The target is a cyclin-dependent kinase regulatory subunit, a small protein that partners with the kinases of the cell cycle. The site of interest is a face of its beta sheet and the adjoining loops, where aromatic and aliphatic side chains lie among several acidic ones. The binder is a 121-residue nanobody with three variable loops, CDR1 to CDR3. All structures and binding outcomes here are computed rather than measured.

Target sequence: MSHKQIYYSDKYDDDKYEYRHVMLPKDIAKRVPKTHLMSETEWRNLGVQQSQGWVHYMIHQPEPHILLFRRPLPNPK

Starting nanobody: QVQLQESGGGLVQAGGSLRLSCTYSGQVSSILELGWFRQAPGKERETVATIYRFSGVAQYADAVKGRFTISRDNAKDTVYLEMNSLKPEDTAVYYCASIRIGSSGDRRYNWGQGTQVTVSS

The two are predicted to dock like this:
């Protein structure tokens, strides 16, 4: 059992996507690739637990331990 | 959605000080950065100071460096602007904003209603 806390933000949306960010503890954050956006397998291997469809879509350069996720809304407007 | 409410504005003489406060509520866990902005009559809204919510690293416009200090209290969901050595040029409506990131890396702002700061000579 991990003693590390991964923090999951509230969701927000626009007309096409919903968004969430996930904040990693420092020791896990060291394992985040700096050169590419993570696949689902990659971020699940870090311990991120969330439903299907979330895409790591951008690196947040000022605070790279914060992972930015989006997924399509079922009925985009 | 995030709601923001400013307070602490007013009339002050040049060389004086004010402290602005902004409380925010709603989907607050989604906020990555907070900021103070200002708009003088006939001018575009401009950045005064921003602060990263978690690291606490602040950025300042050149015109206010050394005079203004942004800070936040995450336990009270409040961001502050301490304004010292005020000048008539600082006269403006000051807006608090929360900042999130959109699909293109664009900043997405939620704005407060604004608080008037008037600095008289």
């Amino acid at each position: 059992m991990s003693h590390k806390q991964i923090y999951y933000s509230d969701k927000y949306d626009d007309d096409k996507y919903e968004y969430r960010h996930v904040m990693l503890p420092k020791d896990i954050a060291k394992r985040v690739p700096k050169t590419h956006l993570m696949s689902e397998t990659e971020w699940r291997n870090l311990g991120v637990q969330q439903s299907q469809g979330w895409v790591h879509y951008m690196i947040h350069q000022p605070e790279p331990h914060i992972l930015l996720f989006r997924r399509p809304l079922p009925n985009p407007k | 959605q995030v709601q923001l409410q400013e307070s602490g504005g007013g009339l002050v003489q040049a060389g004086g000080s004010l402290r602005l406060s902004c409380t925010y509520s709603g989907q607050v866990s989604s906020i990555l950065e907070l900021g103070w902005f200002r708009q003088a009559p006939g001018k575009e809204r401009e950045t005064v100071a921003t602060i990263y919510r978690f690291s606490g690293v602040a950025q300042y416009a050149d015109a206010v460096k050394g005079r203004f200090t942004i800070s936040r209290d995450n336990a009270k969901d409040t961001v502050y602007l301490e304004m010292n050595s005020l000048k008539p040029e600082d006269t403006a409506v000051y807006y608090c904003a929360s900042i999130r990131i959109g699909s293109s890396g664009d900043r997405r702002y939620n704005w407060g209603q604004g608080t008037q700061v008037t600095v008289s000579s």

Residues are numbered sequentially along each chain, not by an antibody convention. In the starting model, CDR1 lies against the target's Tyr7, Ser9, Asp10, Tyr12, His21, His60 and Ile66. CDR2 meets Met23, Pro62, Glu63 and Ile66, while CDR3 reaches Tyr12, Asp14, Tyr19, Tyr57, Met58 and Leu68. Each round mutates the template, meaning the best design so far, and is compared with it. Mutations always refer to the binder.

The first round pairs Q27K and S30N in CDR1, and the variant ranks worse. In the template, Gln27 grazes the target's Asp10, Lys11 and Tyr12, and Ser30 rests against Tyr12. The variant cannot be placed reliably on the target, so there are no new contacts to read, and neither mutation can be singled out.

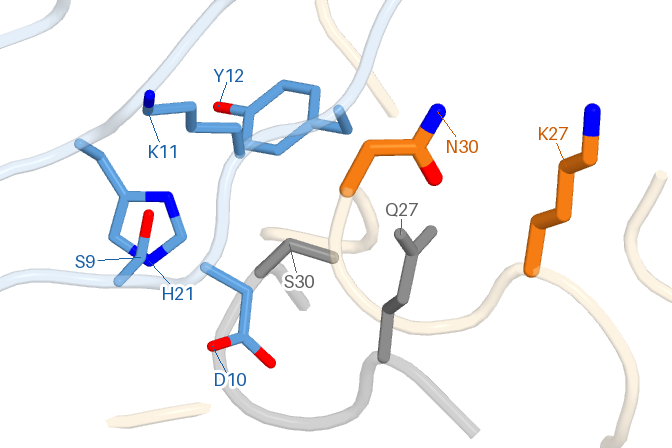
Q27K and S30N near the target's Asp10, Lys11 and Tyr12, with old side chains in gray, new ones in orange and target residues in blue. Dashes in these pictures mark polar contacts in a single prediction; only those that persist from model to model count as bonds in the text.

Round two, R100K in CDR3, is predicted to be neutral. Lysine leans on the target's Tyr12 as arginine does, suggesting that either long, basic side chain will serve. Hydrogen bonds appear from the binder's Gly102 to the target's Tyr57 and from Arg108 to Asp13, without an overall gain. Arginine stays.

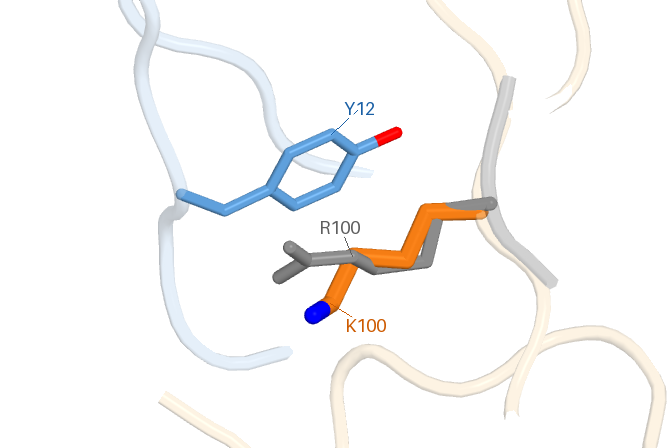
R100K beside the target's Tyr12.

Next, S29N in CDR1 and S103Q in CDR3 are together predicted to diminish binding. The binder's Ser29 nestles against the target's Tyr7 and Ser9 and hydrogen-bonds to Asp10 and His21, while Ser103 touches Tyr19. Longer amides may not fit where these small hydroxyl side chains do, but the variant's pose is too uncertain to tell.

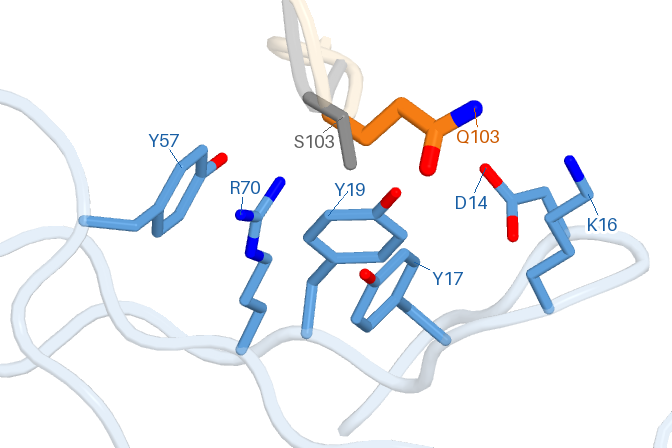
S103Q with the target's Tyr17, Tyr19, Tyr57 and Arg70.

Round four makes G102L in CDR3, which is predicted to be beneficial. Glycine, lacking a side chain, only skims the target's Tyr19, Tyr57 and Met58. Leucine settles against Tyr12 and Tyr19, probably burying aromatic surface that glycine leaves uncovered. The binder's Arg108 also gains a hydrogen bond to the backbone of the target's Asp13. Leu102 joins the template.

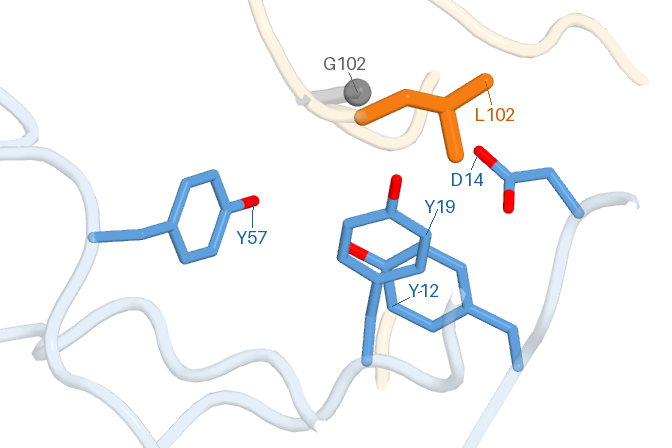
G102L among the target's Tyr12, Asp14, Tyr19 and Tyr57.

With A58T in CDR2, the ranking is essentially unchanged. Neither alanine nor threonine makes lasting contact with the target, so the added hydroxyl and methyl groups have no partner there. The template keeps alanine.

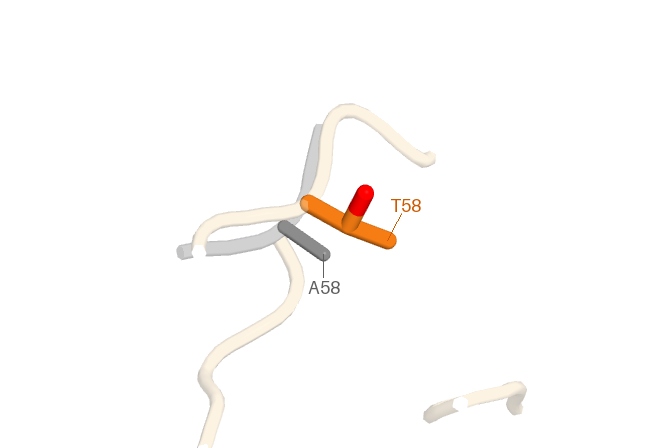
A58T, with no target residue close enough to be drawn.

In round six, R108L in CDR3 is predicted to stabilize the complex. The mutation gives up arginine's hydrogen bond to the backbone of the target's Asp13, and leucine merely brushes Tyr12. These contacts do not explain the gain, although they suggest that the bond is dispensable. Leu108 is carried forward.

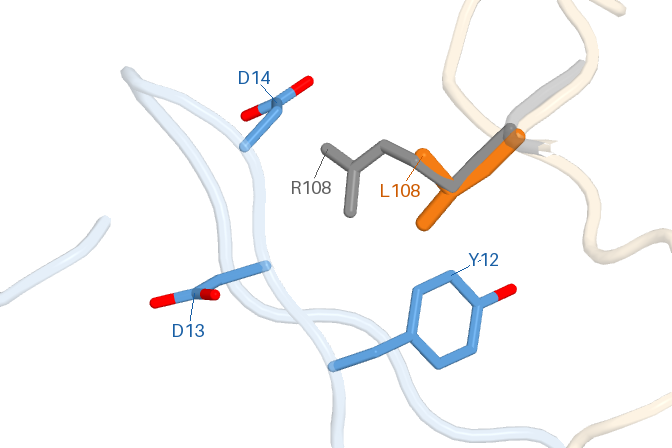
R108L near the target's Tyr12, Asp13 and Asp14.

Round seven brings Y52W to CDR2, and the variant ranks far worse. The binder's Tyr52 lies against the target's Pro62, a common pairing of flat ring and proline. With tryptophan, no dependable binding pose emerges. Its larger double ring may be too much for the space beside this target loop.

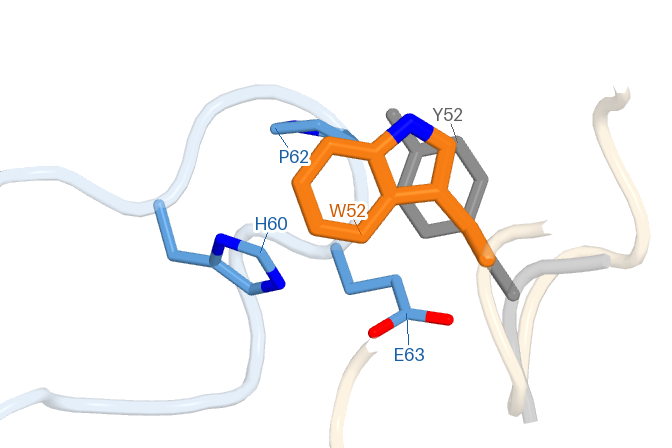
Y52W beside the target's His60, Pro62 and Glu63.

The CDR1 pair V28R and L32S is predicted to be strongly deleterious. Val28 hardly reaches the target's Asp10, whereas Leu32 sits against His21, His60 and Ile66. The variant has no well-defined position on the target. Replacing leucine with a small polar residue plausibly uncovers that patch, though the new arginine could also contribute.

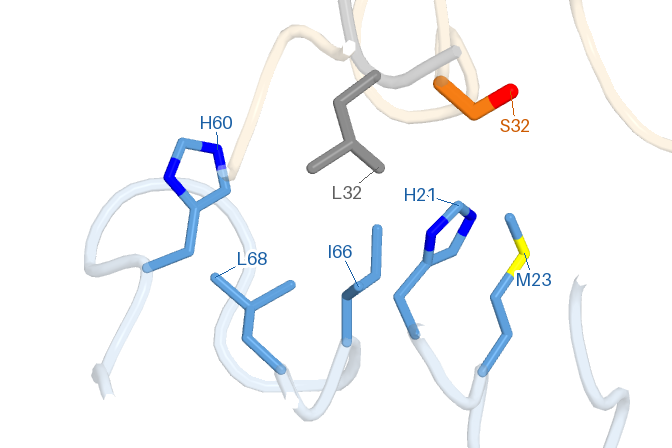
L32S facing the target's His21, His60, Ile66 and Leu68.

Round nine combines S29E in CDR1 with Y52I in CDR2, and binding is predicted to diminish sharply. The model no longer settles on a pose. Glutamate would put a negative charge beside the target's Asp10, where serine hydrogen-bonds, and isoleucine removes the ring lying on Pro62. Either change could be responsible.

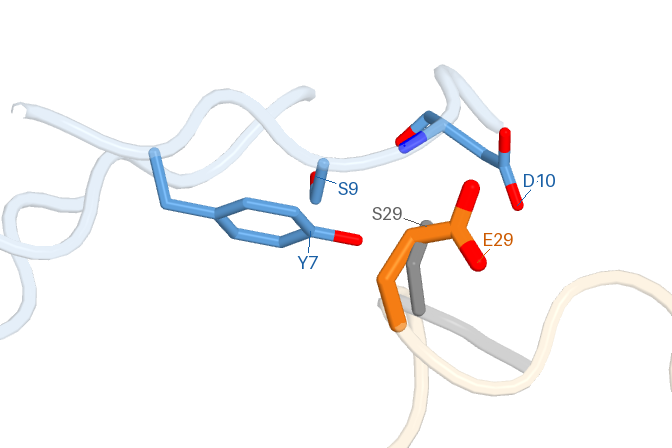
S29E, laid onto the earlier design's pose, near the target's Tyr7, Ser9 and Asp10.

L102F, in CDR3, is predicted to destabilize the complex severely. Leucine fits against the target's Tyr12 and Tyr19, but the phenylalanine variant cannot be positioned with confidence. Both residues are hydrophobic, so the likely difficulty is shape, with a broad, rigid ring unable to go where a branched chain can.

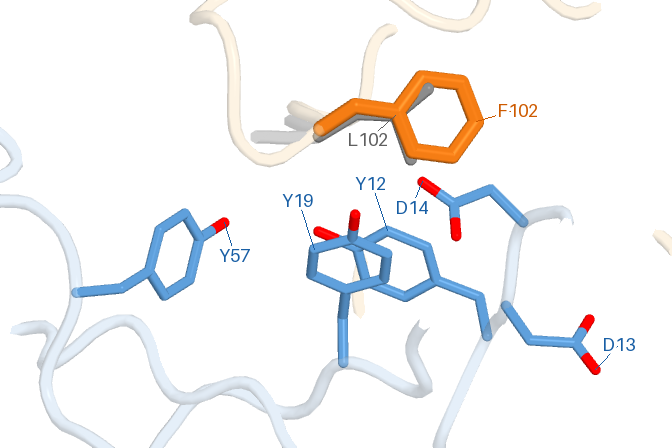
L102F among the target's Tyr12, Asp14, Tyr19 and Tyr57.

Round eleven makes the reversion L102G, which ranks worse. Leucine's packing against the target's Tyr12 and Tyr19 gives way to faint contact with Tyr19 and Tyr57. The binder's Tyr52 gains contact with the target's Glu63, and Leu108 with Tyr12, but these evidently do not compensate. Leucine stays.

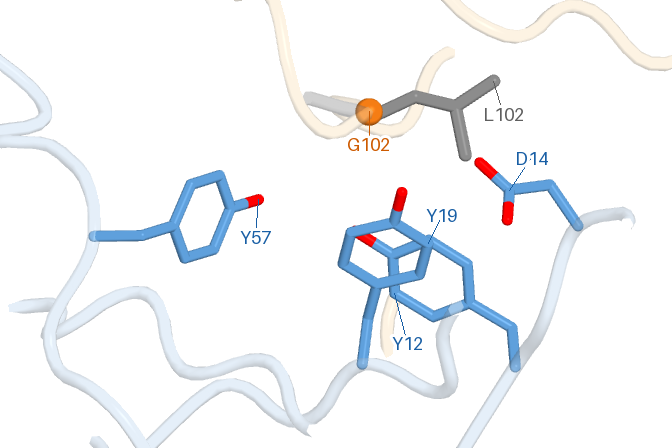
L102G with the target's Tyr12, Tyr19 and Tyr57.

On its own, L32A in CDR1 is predicted to be highly deleterious. A methyl group presumably cannot span the target's His21, His60 and Ile66 as leucine does, and the variant lacks a credible pose. This single mutation shows that losing Leu32 is enough for a large predicted drop, as suspected in round eight.

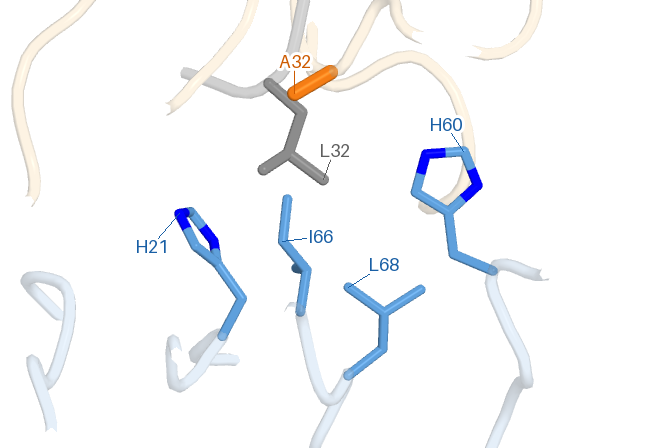
L32A facing the target's His21, His60 and Ile66.

Round thirteen, Y52L in CDR2, ranks about level with the template. Leucine keeps the contact with the target's Pro62 and adds one with Glu63, while the binder's Phe54 loses a backbone hydrogen bond to Glu63. An aromatic ring thus seems optional here, provided the side chain covers the proline without tryptophan's bulk. Tyrosine is retained.

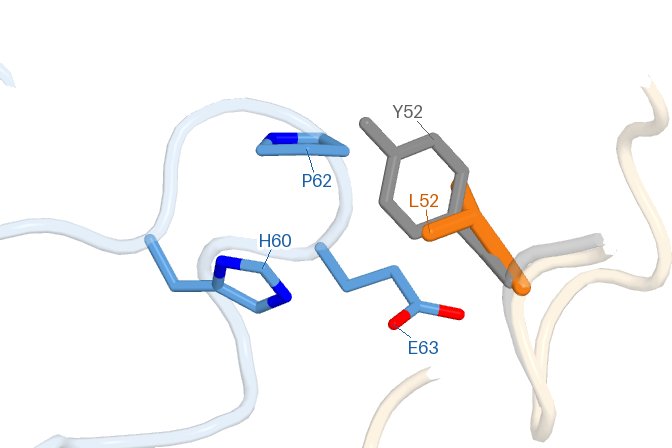
Y52L beside the target's His60, Pro62 and Glu63.

S103G, in CDR3, is predicted to diminish binding. In the current template, the hydroxyl of Ser103 hydrogen-bonds to the target's Tyr19 and Arg70, and its backbone also bonds to Tyr19. Glycine preserves only the backbone bond. Losing the other two is the likely cost, perhaps along with a floppier loop.

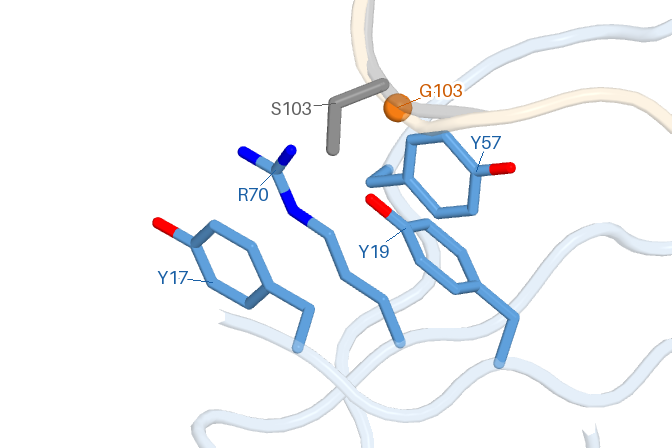
S103G near the target's Tyr19 and Arg70.

Round fifteen introduces I101P and D106N in CDR3, and the pair is predicted to boost binding greatly. Proline keeps isoleucine's backbone hydrogen bond to the target's Tyr12 and its packing against Met58 and Leu68, and also reaches His21. Its ring may brace the loop in a suitable shape. The binder's Tyr52 now touches the target's His60 too. Position 106 has no steady contact before or after, but removing a negative charge could still matter, so the credit belongs to the pair. Both mutations enter the template.

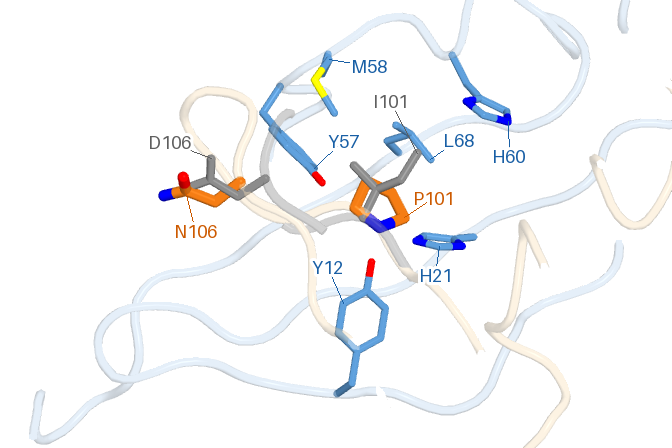
I101P and D106N, shown with the target's Tyr12, His21, Met58 and Leu68.

The variant carrying S30A and L32G in CDR1 ranks far worse. In the template, Ser30 rests on the target's Tyr12 and makes a backbone hydrogen bond to His21, while Leu32 covers His21, His60 and Ile66. No trustworthy pose remains. Given round twelve, losing leucine could account for this, leaving the effect of S30A unknown.

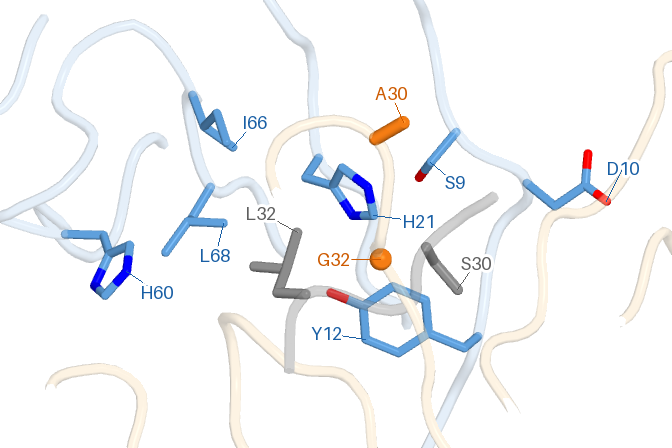
S30A and L32G with the target's Tyr12, His21, His60 and Ile66.

In round seventeen, L102H in CDR3 is predicted to be markedly deleterious. Histidine hydrogen-bonds to the target's Asp14 and lies against it and Tyr19, but gives up leucine's contact with Tyr12. The binder's Tyr52 also loses touch with the target's His60. A new polar bond appears to be poor compensation for aliphatic packing on both tyrosines.

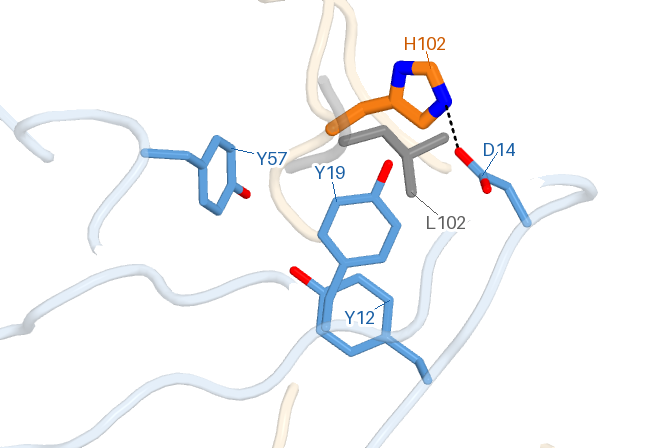
L102H among the target's Tyr12, Asp14 and Tyr19.

Together, S29Y in CDR1 and Y52K in CDR2 are predicted to destabilize the complex substantially. Tyrosine may crowd serine's niche by the target's Tyr7, Ser9 and Asp10, while lysine brings a charge to the contact with His60 and Pro62. The variant's placement is unresolved, and the two effects cannot be separated.

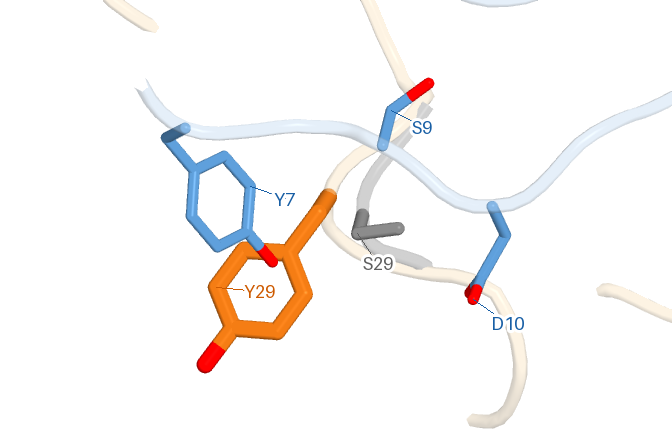
S29Y, laid onto the earlier design's pose, near the target's Tyr7, Ser9 and Asp10.

Round nineteen, R100W in CDR3, ranks worse. Tryptophan still lies on the target's Tyr12, but contacts shift around it. The binder's Gln27 loses the target's Asp10, Ser29 loses Ser9, and Ser30 loses its backbone hydrogen bond to His21. New packing of Ser30 on Asp10 and Leu102 on Asp14 does not offset this. The bulky ring may nudge CDR1 out of place, so arginine stays.

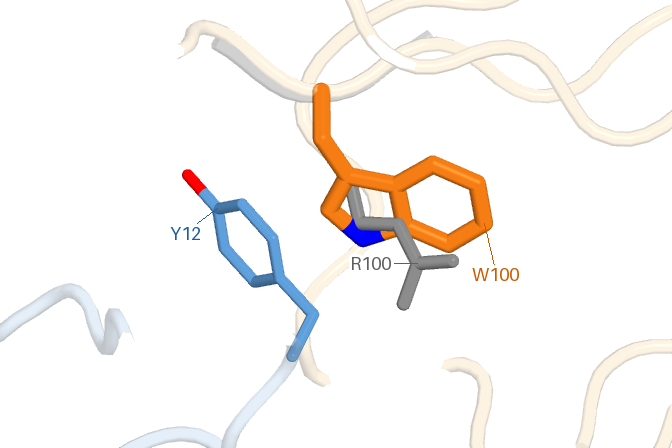
R100W beside the target's Tyr12.

The best design overall is the template from round fifteen, carrying I101P, G102L, D106N and R108L, all in CDR3. It ranks far better than the starting nanobody, and its interface is modelled with confidence.

Final nanobody: QVQLQESGGGLVQAGGSLRLSCTYSGQVSSILELGWFRQAPGKERETVATIYRFSGVAQYADAVKGRFTISRDNAKDTVYLEMNSLKPEDTAVYYCASIRPLSSGNRLYNWGQGTQVTVSS

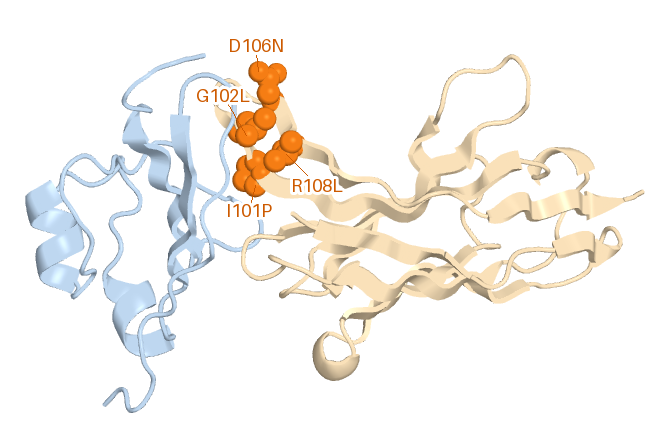
The whole final complex, with the target in pale blue, the binder in pale orange and the side chains that differ from the start as orange spheres.

Against this target, the predictions favor closely fitting hydrophobic side chains flanked by small hydrogen-bonding ones. The binder's position 32 needs leucine's bulk over the target's His21, His60 and Ile66, and position 102 prefers leucine against Tyr12 and Tyr19. Proline at 101, tested only with Asn106, sits well on His21, Met58 and Leu68. Position 52 accepts tyrosine or leucine against Pro62, and position 100 accepts arginine or lysine against Tyr12. Leucine outranks arginine at 108, for unclear reasons.

Among the polar residues, the predictions favor Ser103 for its bonds to the target's Tyr19 and Arg70. The binder's Ser29 and Ser30 also look worth keeping, though they are only ever changed alongside other residues. Phe54, on the target's Met23 and Ile66, and Ser55, bonded to Glu63, complete the modelled interface but are untested. The changes to avoid are shrinking Leu32, removing the side chain at 102 or 103, placing phenylalanine or histidine at 102, and putting tryptophan at 52 or 100.